An arginine juts from a short helix of the target, a blue (type 1) copper domain-containing protein, between a leucine and a glutamate. Loops bearing tryptophan, proline and histidines fill out the site, and the binder is an antibody Fv.

Target sequence: MRTTLILLTFVVVASGCLHSSEPVQSPQQENPSNQTSSPTEIAENTTTIYFTGSGFQPADLTVQQGETVTWINNASRSMWVGSDQHPVHSEYSGSSLREHCQSGDQTSAAFDQCSTGDRFSFTFEKTGEWGYHNHQPFVAGGTITVTS

Starting binder: VH: QVQLQESGPGLVKPSETLSLTCTVSGGSLSNPDIYWGWIRQPPGKGLEWIGSIYFTGSKLYNPSLKSRVTISVDTSKNQFSLKMNSMTAADTAVYYCARIRLQYDSDNSLYFTLYIDYWGQGTLVTVSS VL: QSALTQPPSVSGAPGQRVAISCTGSSANIGDGTDVHWYQQLPRTAPKLLIYGNDKRPSGVPDRFSGSQSGTSASLVITGLQPEDEADYFCQSDDDKTGLPVFGTGTKVTVL

A model of the two together, with the target as the first chain:
């Protein structure tokens, strides 16, 4: 077995508070303070997908070319979002997981988180219908439709 | 212990469609680390991967065969199947169904391997007029 | 689909050691993917003999061993027995397609 010195530290970033304050089972916990500011316009363009115990929510999403989607891990299991098909991740970019995730070779064009983590953002530049999944465990997936 | 058994016709006419079914016993198709596959072996020759299917329906096909192959799964019957259209004499072979394990490298999750831990007994398919 | 290269045949007397090479490329064995081995006795289905380069499934005698280095792998049979007469296939993975890549096969003859 090859042990690669891919020194991409698998930093499990503890998920931040969605709406600050309480230990809750749901991200809909009421927050008594509101710090919303003028950047709300950017937040309106945020298309957020939550990875939960029941899969991705929403699993399917339509965005315009150039828009960014953010995945947030709200599950008790690892999140690694990758382009279909499992385990190769090549449908979006044409490159394989090992081609685009190796040390120093990551590109923002590959639609692959390339490691576990609690937050992943990707900006879609290719129009089309792009399937994705959680790499391990391979139990959930969805589709991003990118329109021009 | 898992057992795989192929079933289907042993004789197929040229240009017709081969249809094979693999029945799995001693285990469930619904295993997150398992792909279910088809491999063939022409008489006296080596092994050729045809394709595989995950229990949710996700498929990988040999590119050279992809245009004429369909693999499907029926989890309620614990079966998966192969259809291959436009059969010719060159397709005469023993056809095996297989359980294929996906294993990740424990130190580097970018690396994975696929291996066959259970083979069916094989069924000879002859393509002849 | 590229095949891994194996010698067409090897032979040995009972009790001897034989080795079967499996040569690939940087796109498979050389990219650090594991090598697996299958034994196919006459007129039977193949069965898993070695997986993960060097691991034996339950029931496989310890006289079978595997190794991998660089772009090549090797299966070694020590204490060769008449029942070891079979075809042996190595297998790895193509790192671009994720598909299994089989070796060309080696017939072992026990003299």
């Amino acid at each position: 077995m090859r042990t690669t010195l891919i020194l991409l530290t698998f930093v499990v970033v503890a998920s931040g508070c969605l709406h600050s304050s309480e230990p809750v089972q749901s991200p809909q916990q009421e927050n008594p303070s509101n710090q919303t500011s003028s950047p709300t316009e950017i937040a309106e363009n945020t298309t957020t997908i939550y990875f939960t115990g029941s899969g991705f929510q929403p699993a399917d999403l339509t965005v315009q070319q150039g828009e960014t989607v953010t995945w947030i891990n709200n599950a008790s299991r690892s999140m690694w979002v990758g382009s279909d098909q499992h385990p190769v991740h090549s449908e979006y970019s044409g490159s394989s997981l090992r081609e685009h995730c190796q040390s120093g070779d990551q590109t923002s064009a590959a639609f692959d988180q390339c490691s576990t983590g609690d937050r992943f953002s990707f900006t879609f530049e290719k129009t089309g219908e792009w399937g994705y999944h959680n790499h391990q465990p391979f139990v959930a997936g969805g589709t991003i439709t990118v329109t021009s | 212990q898992v057992q795989l058994q192929e079933s289907g016709p042993g004789l197929v006419k040229p240009s017709e469609t081969l249809s094979l079914t693999c029945t799995v016993s001693g285990g469930s198709l619904s295993n997150p680390d398992i792909y279910w596959g088809w491999i063939r072996q022409p008489p006296g020759k080596g092994l050729e991967w045809i394709g595989s299917i995950y229990f949710t329906g996700s498929k990988l096909y040999n590119p050279s065969l992809k245009s004429r192959v369909t693999i499907s799964v029926d989890t309620s019957k614990n079966q998966f199947s192969l259809k291959m259209n436009s059969m010719t004499a060159a397709d005469t072979a023993v056809y095996y169904c297989a359980r294929i394990r996906l294993q990740y490298d424990s130190d580097n999750s970018l690396y994975f391997t696929l291996y066959i831990d259970y083979w069916g007994q094989g069924t000879l398919v002859t393509v002849s007029s | 689909q590229s095949a891994l290269t194996q010698p067409p045949s090897v032979s040995g007397a009972p009790g001897q050691r034989v080795a079967i090479s499996c040569t690939g490329s940087s796109a498979n064995i050389g990219d650090g993917t594991d090598v697996h081995w299958y034994q196919q006795l006459p007129r039977t289905a193949p069965k898993l003999l070695i997986y993960g380069n060097d691991k034996r499934p339950s029931g496989v005698p310890d006289r079978f061993s595997g190794s991998q280095s660089g772009t090549s792998a090797s299966l070694v049979i020590t204490g060769l027995q008449p029942e070891d007469e079979a075809d042996y296939f190595c297998q790895s993975d193509d790192d671009k397609t994720g598909l299994p890549v089989f070796g060309t096969g080696t017939k072992v003859t026990v003299l």

Every structure here, like every gain, loss or tie in binding, is a computed estimate, not a measurement. Binder residues carry VH or VL, all others are the target's, and numbering is sequential along each chain. Each design is built on and compared with the best so far, called the template.

## Design 1: VL 31

Q: VL Asp31, in CDR-L1, forms a salt bridge with the target's Arg98. Say we engineer in VL Asp31→His: gain, loss, or no real change in binding?

A: No real change is predicted, so the template stays. Histidine only grazes Arg98, but VL Asp93 picks up a salt bridge to it, which probably compensates.

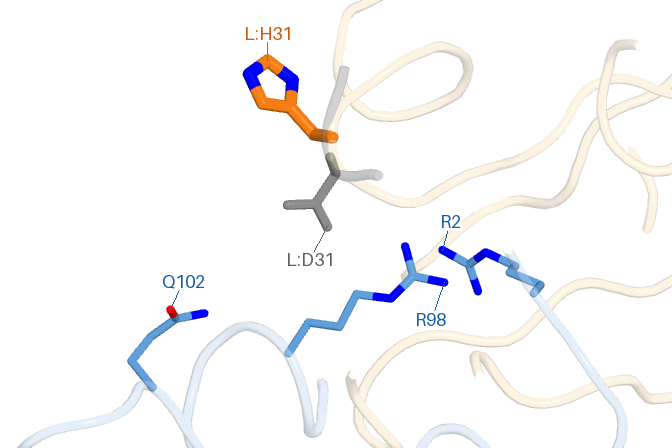
VL Asp31→His, with the old side chain gray, the new one orange, and target residues Arg2, Arg98 and Gln102 blue. Only one of the repeated predictions is pictured each time, with dashes for its possible hydrogen bonds; some don't hold up in repeat predictions, and the text doesn't count them.

## Design 2: VL 32

Q: VL Gly32, in CDR-L1, just brushes Arg2. Does VL Gly32→Asp reduce affinity for the target?

A: No, predicted affinity seems steady, and the swap is not carried forward. Aspartate rests against Arg2 without forming a salt bridge. Bringing opposite charges together evidently need not pay.

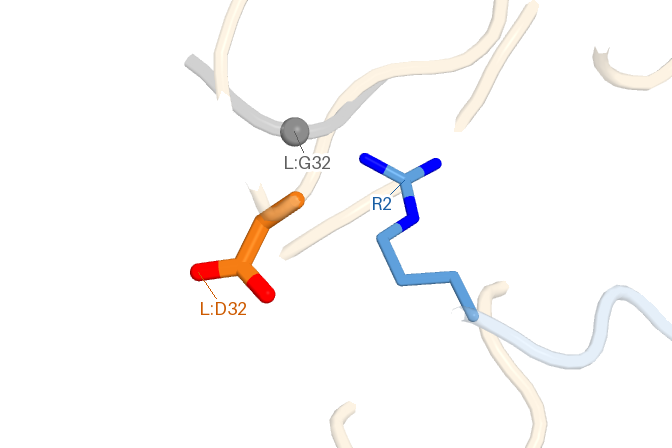
VL Gly32→Asp, shown with the target's Arg2.

## Design 3: VH 110 and 112

Q: In CDR-H3, VH Leu110 nestles among Ile6, Trp80, Leu97, Cys101 and Gln102, while VH Phe112 lies against Pro87. Does the variant with VH Leu110→Ile and VH Phe112→Leu bind more tightly than the template?

A: No; predicted binding is weaker, and the template stands. The binder shifts, isoleucine keeps only Trp80 and Leu97, and the new leucine leaves Pro87. Aromatic rings pack well against proline, so losing the ring may be the cost, though neither swap is tested alone.

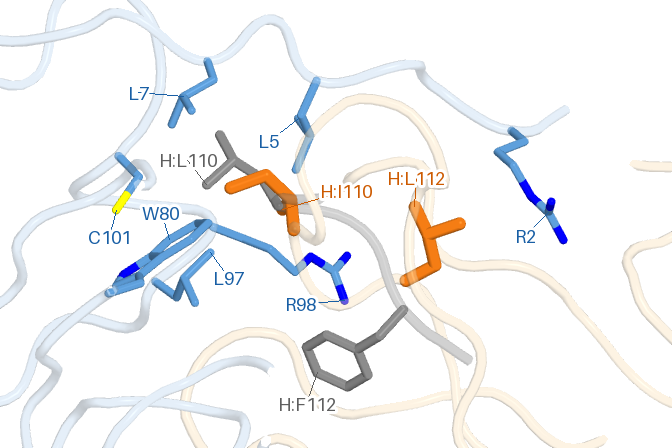
VH Leu110→Ile and VH Phe112→Leu, with target residues including Trp80, Leu97, Arg98 and Cys101.

## Design 4: VH 32 and 110

Q: VH Pro32, in CDR-H1, has no lasting target contact, and VH Leu110 occupies the patch around Trp80. What is your verdict on VH Pro32→Ser with VH Leu110→Ile: a help, a hindrance, or neither?

A: A predicted help, and this becomes the template. Isoleucine sits against Trp80, Leu97 and Cys101. Backbone hydrogen bonds join VH Lys59 to Gln85 and VH Ser109 to His135, and VL Asp93 pairs with Arg98. These may outweigh the lost VH Tyr54 hydrogen bond to Phe138 and VL Lys96 salt bridge to Glu99. Neither swap can claim the credit alone.

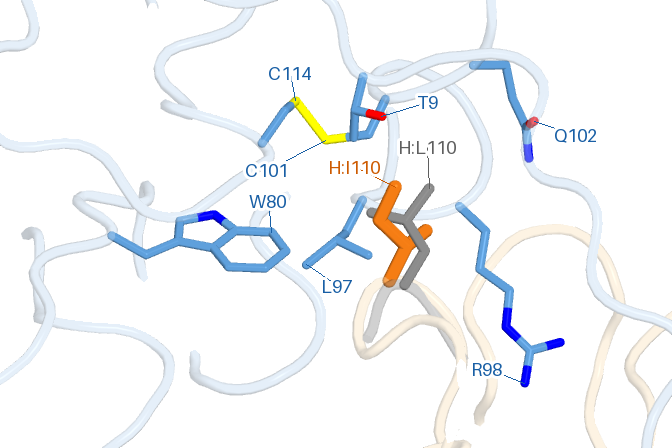
VH Leu110→Ile, with target residues including Trp80, Leu97 and Cys101.

## Design 5: VL 31 and 93

Q: VL Asp31 now grazes Thr3, while VL Asp93, in CDR-L3, forms salt bridges with Arg2 and Arg98. Is binding preserved, improved, or reduced following VL Asp31→Ser and VL Asp93→Glu?

A: Preserved, as modelled, so the template is unchanged. The binder repositions, and both new residues scarcely reach Arg98. VL Asp95 takes over that salt bridge, suggesting that nearby acids can cover for one another.

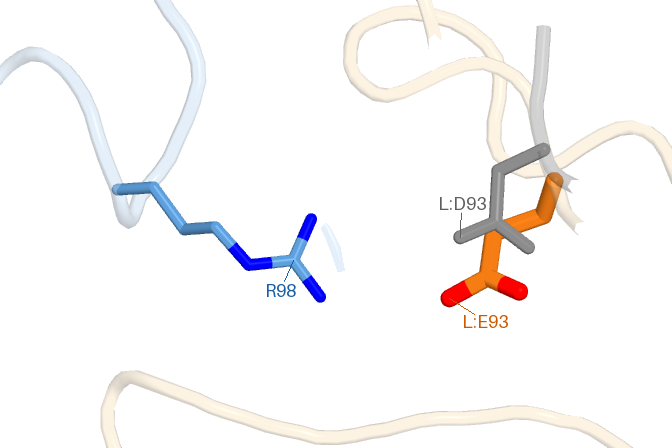
VL Asp93→Glu and the target's Arg98, with the old binder laid onto the new pose.

## Design 6: VH 108 and VL 34

Q: VH Asn108, in CDR-H3, brushes Thr4, and VL Asp34, in CDR-L1, makes no consistent contact. VH Asn108→Ile with VL Asp34→Leu: keep or toss, binding-wise?

A: Toss; predicted binding worsens. Neither greasy side chain finds a target partner. The binder moves, VH Ser109 loses its bond to His135, and Arg98 passes from VL Asp93 to VL Asp95. Although VH Tyr54 regains its bond to Phe138, the old polar residues may have supported a better loop arrangement.

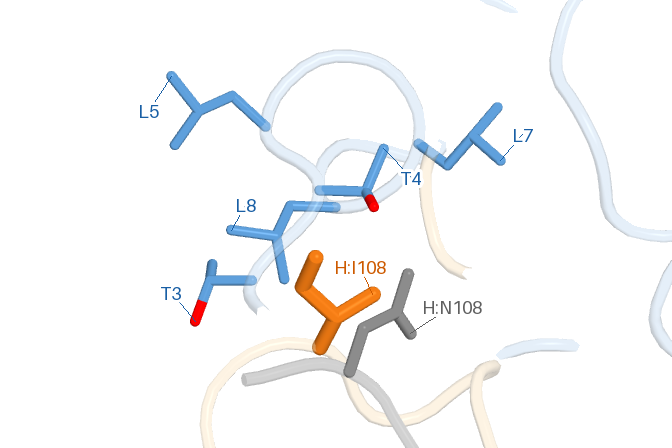
VH Asn108→Ile, with target residues including Thr3, Thr4 and Leu5.

## Design 7: VH 104 and VL 33

Q: VH Tyr104, in CDR-H3, lies against His86, His135 and Gln136, hydrogen bonding to His86 and the His135 backbone. VL Thr33, in CDR-L1, grazes Arg2. Say we introduce VH Tyr104→Arg and VL Thr33→Ile: gain, loss, or no real change?

A: A predicted loss, so both are dropped. Arginine offers only a hydrogen bond to Gln136, isoleucine skims Arg98, and VH Ser109 loses its His135 bond. New contacts elsewhere apparently cannot replace a ring fitted against the histidines, though the VL swap may contribute.

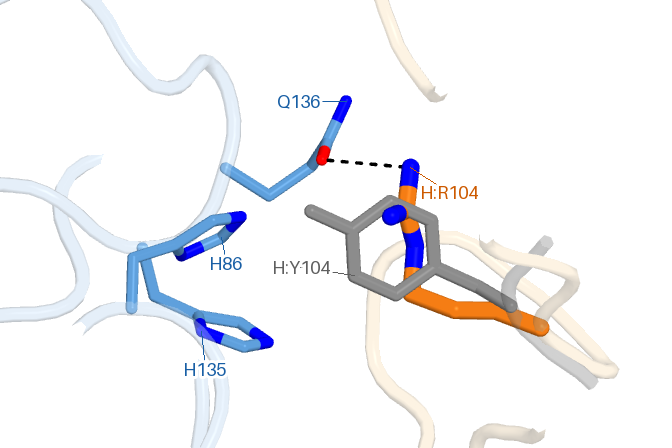
VH Tyr104→Arg, with the target's His86, His135 and Gln136.

## Design 8: VH 114

Q: VH Leu114, in CDR-H3, has no regular contact with the target. Does VH Leu114→Arg reduce affinity?

A: Yes, computed affinity seems to decrease, and leucine stays. Arginine hardly reaches Pro87, yet the binder shifts and CDR-L3 rearranges its contacts, losing bonds to Arg98 while gaining a salt bridge to Glu99. The leucine probably helps position the loops from behind the interface.

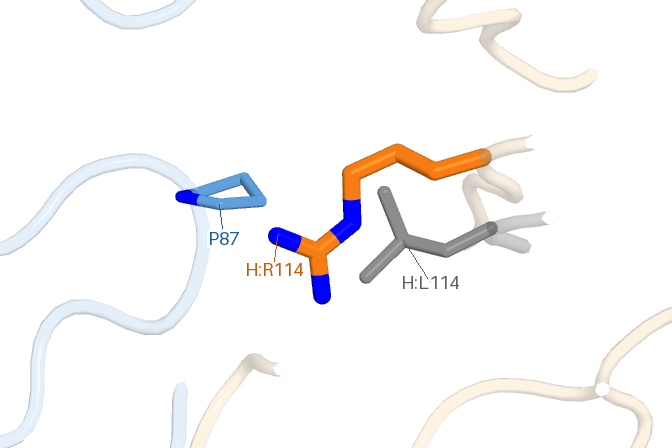
VH Leu114→Arg, shown with the target's Pro87.

## Design 9: VH 102, 109 and 111

Q: In CDR-H3, VH Leu102 rests on Pro87, VH Ser109 meets Trp80 and His135, and VH Tyr111 lies along Arg2 and Arg98 while hydrogen bonding to Gln102. Do VH Leu102→Tyr, VH Ser109→Arg and VH Tyr111→Lys give tighter binding than the template?

A: No; predicted binding is far weaker, and the swaps are discarded. The binder cannot be placed reliably, so contacts offer no explanation. Added positive charge near Arg98 is one plausible cause, and crowding at Pro87 another.

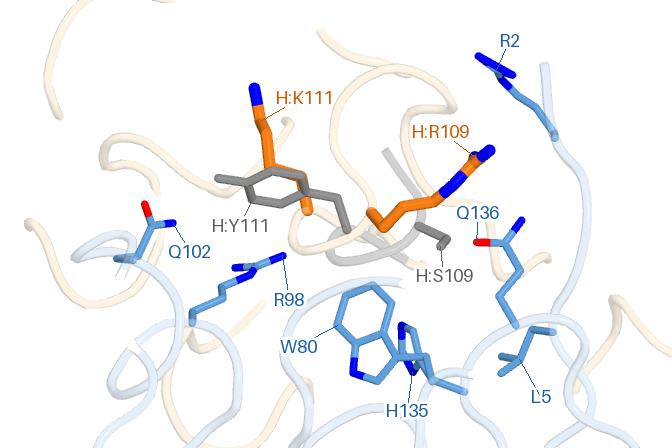
VH Ser109→Arg and VH Tyr111→Lys, with target residues including Trp80, Arg98, Gln102 and His135.

## Design 10: VH 35, 104 and 105

Q: VH Tyr35, in CDR-H1, presses on His86 and bonds to its backbone. VH Tyr104 engages His86, His135 and Gln136, and neighboring VH Asp105 brushes Arg2. Your verdict on VH Tyr35→His, VH Tyr104→Arg and VH Asp105→Pro: help, hindrance, or neither?

A: A hindrance, by prediction, and the template holds. Histidine only grazes His86, arginine only grazes Gln136, and proline has no stable partner. The binder resettles with other CDR-H3 contacts, which probably fail to make up for the tyrosines. Proline may also strain the loop.

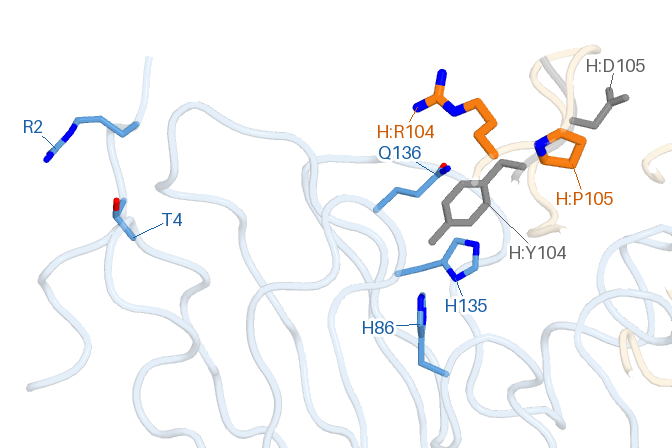
VH Tyr104→Arg and VH Asp105→Pro, with target residues including His86, His135 and Gln136.

## Design 11: VH 107

Q: VH Asp107, in CDR-H3, leans on Met1. Is binding preserved, improved, or reduced following VH Asp107→Ala?

A: Preserved in the prediction, and the template keeps its aspartate. Alanine makes no lasting contact, suggesting that touching the very end of the target chain is worth little.

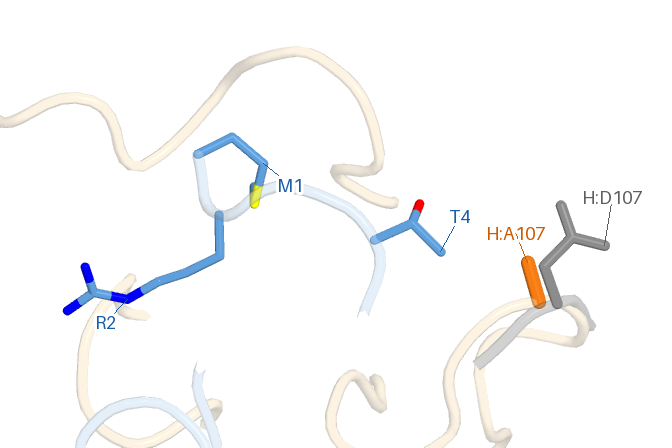
VH Asp107→Ala, with the target's Met1, Arg2 and Thr4.

## Design 12: VH 109

Q: VH Ser109 sits against Trp80 and makes a backbone hydrogen bond to His135. VH Ser109→Leu: keep or toss?

A: Either. Predicted binding is about the same, so the template stays. Leucine retains those contacts and adds packing against Gln136, but VH Tyr104 stops packing against His86. The gain and loss may cancel.

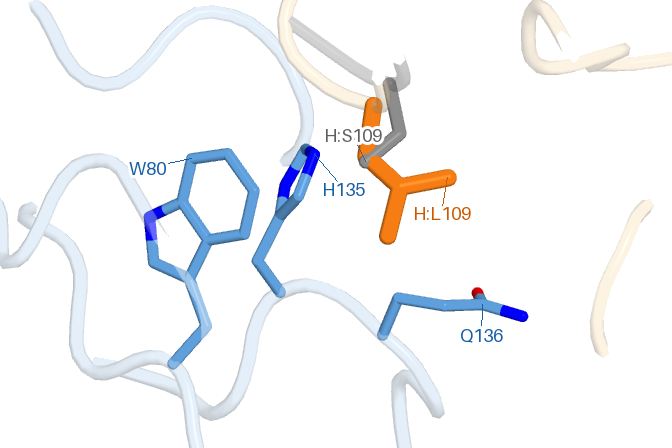
VH Ser109→Leu, with the target's Trp80, His135 and Gln136.

## Design 13: VH 100, VH 105 and VL 33

Q: VH Ile100, in CDR-H3, has no steady partner on the target, while VH Asp105 and VL Thr33 graze Arg2. Say we engineer in VH Ile100→Leu, VH Asp105→Tyr and VL Thr33→Asn: gain, loss, or no real change?

A: A predicted gain, and all three enter the template. Leucine remains out of contact, tyrosine brushes Met1 and asparagine brushes Arg98. VH Tyr104 even loses its His86 packing and its bond to the His135 backbone. These contacts do not explain the improvement.

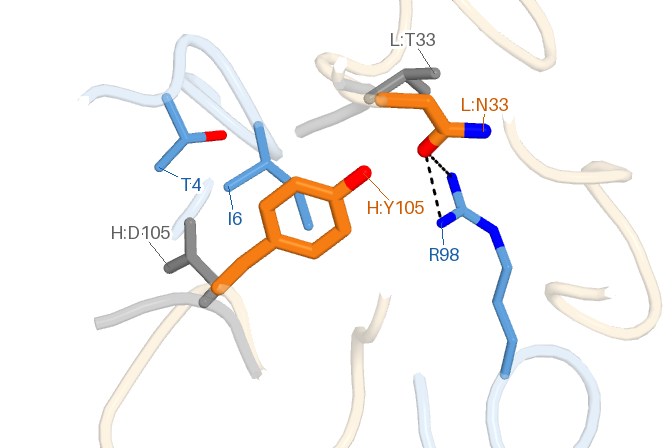
VH Asp105→Tyr and VL Thr33→Asn with the target's Thr4, Ile6 and Arg98, the old binder laid onto the new pose.

## Design 14: VH 109

Q: In this template, VH Ser109 still touches Trp80 and bonds to His135. Does VH Ser109→Leu reduce affinity here?

A: No, modelled affinity seems to increase, and leucine joins the template. The binder shifts, and leucine again adds Gln136 to the old contacts. This time VH Tyr104 has no His86 packing left to lose, which may be why the swap pays. A tie in one background can be a gain in another.

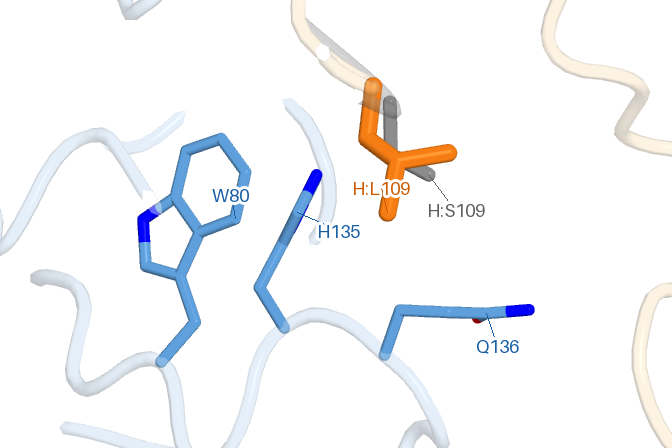
VH Ser109→Leu, shown with target residues Trp80, His135 and Gln136.

## Design 15: VH 106

Q: VH Ser106, in CDR-H3, makes no persistent target contact. Does the VH Ser106→Pro variant bind more tightly than the template?

A: No; binding is predicted to be weaker, so serine stays. Proline finds no partner either. VH Tyr35 gains packing against His86, but VL Asn33 loses the hydrogen bond it makes to Arg98 in the template. Proline's restricted backbone may distort the loop.

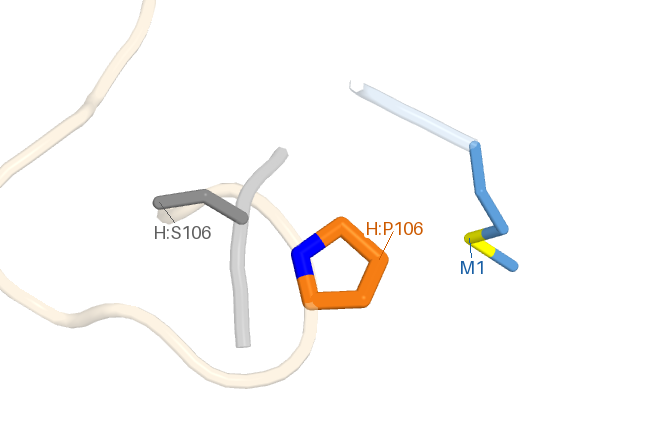
VH Ser106→Pro and the target's Met1, with the old binder laid onto the new pose.

## Design 16: VH 106, VH 112 and VL 93

Q: VH Ser106 has no regular partner, VH Phe112 rests on Pro87 and makes a backbone bond to Arg98, and VL Asp93 forms a salt bridge with Arg98. Your verdict on VH Ser106→Pro, VH Phe112→Tyr and VL Asp93→Ser: help, hindrance, or neither?

A: A computed hindrance, and none is kept. In a shifted pose, tyrosine adds contact with Leu97 and a hydrogen bond to the Pro87 backbone, while serine gives up the salt bridge. The proline is unfavorable alone and the lost charge may also matter, so the tyrosine cannot be judged separately.

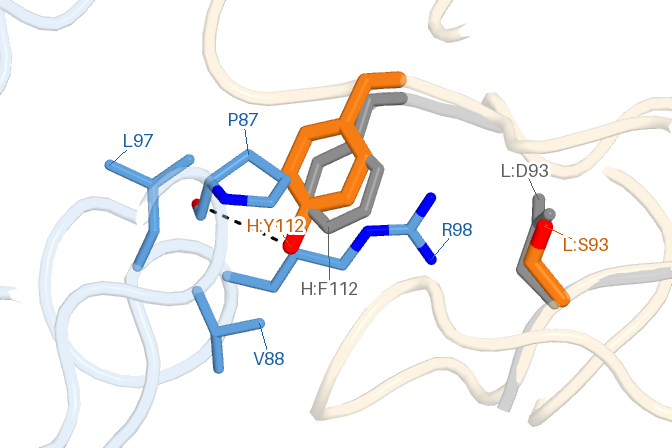
VH Phe112→Tyr and VL Asp93→Ser, with the target's Pro87, Val88, Leu97 and Arg98.

## The resulting binder

Design 14 is the best overall and is predicted to bind far better than the start. It carries VH Pro32→Ser, VH Ile100→Leu, VH Asp105→Tyr, VH Ser109→Leu, VH Leu110→Ile and VL Thr33→Asn.

Final binder: VH: QVQLQESGPGLVKPSETLSLTCTVSGGSLSNSDIYWGWIRQPPGKGLEWIGSIYFTGSKLYNPSLKSRVTISVDTSKNQFSLKMNSMTAADTAVYYCARLRLQYYSDNLIYFTLYIDYWGQGTLVTVSS VL: QSALTQPPSVSGAPGQRVAISCTGSSANIGDGNDVHWYQQLPRTAPKLLIYGNDKRPSGVPDRFSGSQSGTSASLVITGLQPEDEADYFCQSDDDKTGLPVFGTGTKVTVL

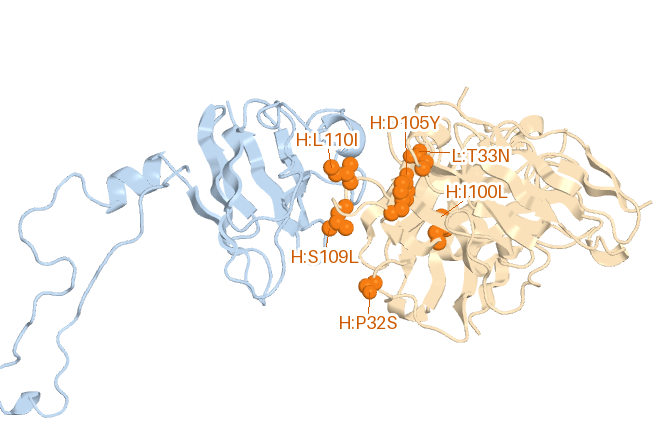
The final complex, with the target pale blue, the binder pale orange, and side chains that differ from the start as orange spheres.

## What this target wants

The predictions favor a hydrophobic, aromatic CDR-H3. Aliphatic VH Leu109 and VH Ile110 cover Trp80, the latter also reaching Leu97 and Cys101. VH Leu102 and the ring of VH Phe112 lie against Pro87, while tyrosines at VH 35 and VH 104 meet His86 and His135.

They also favor polar partners around Arg98: an acid in CDR-L3, here VL Asp93, and hydrogen bonds from VL Asn33 and VH Tyr105, with VH Tyr111 lying alongside.

They disfavor arginine at VH 114 and proline at VH 106, although neither original residue steadily touches the target. Less certainly, since these swaps come in groups, they argue against positive charge at VH 104, 109 or 111, removing aromatic rings from the interface, and greasy side chains at VH 108 and VL 34.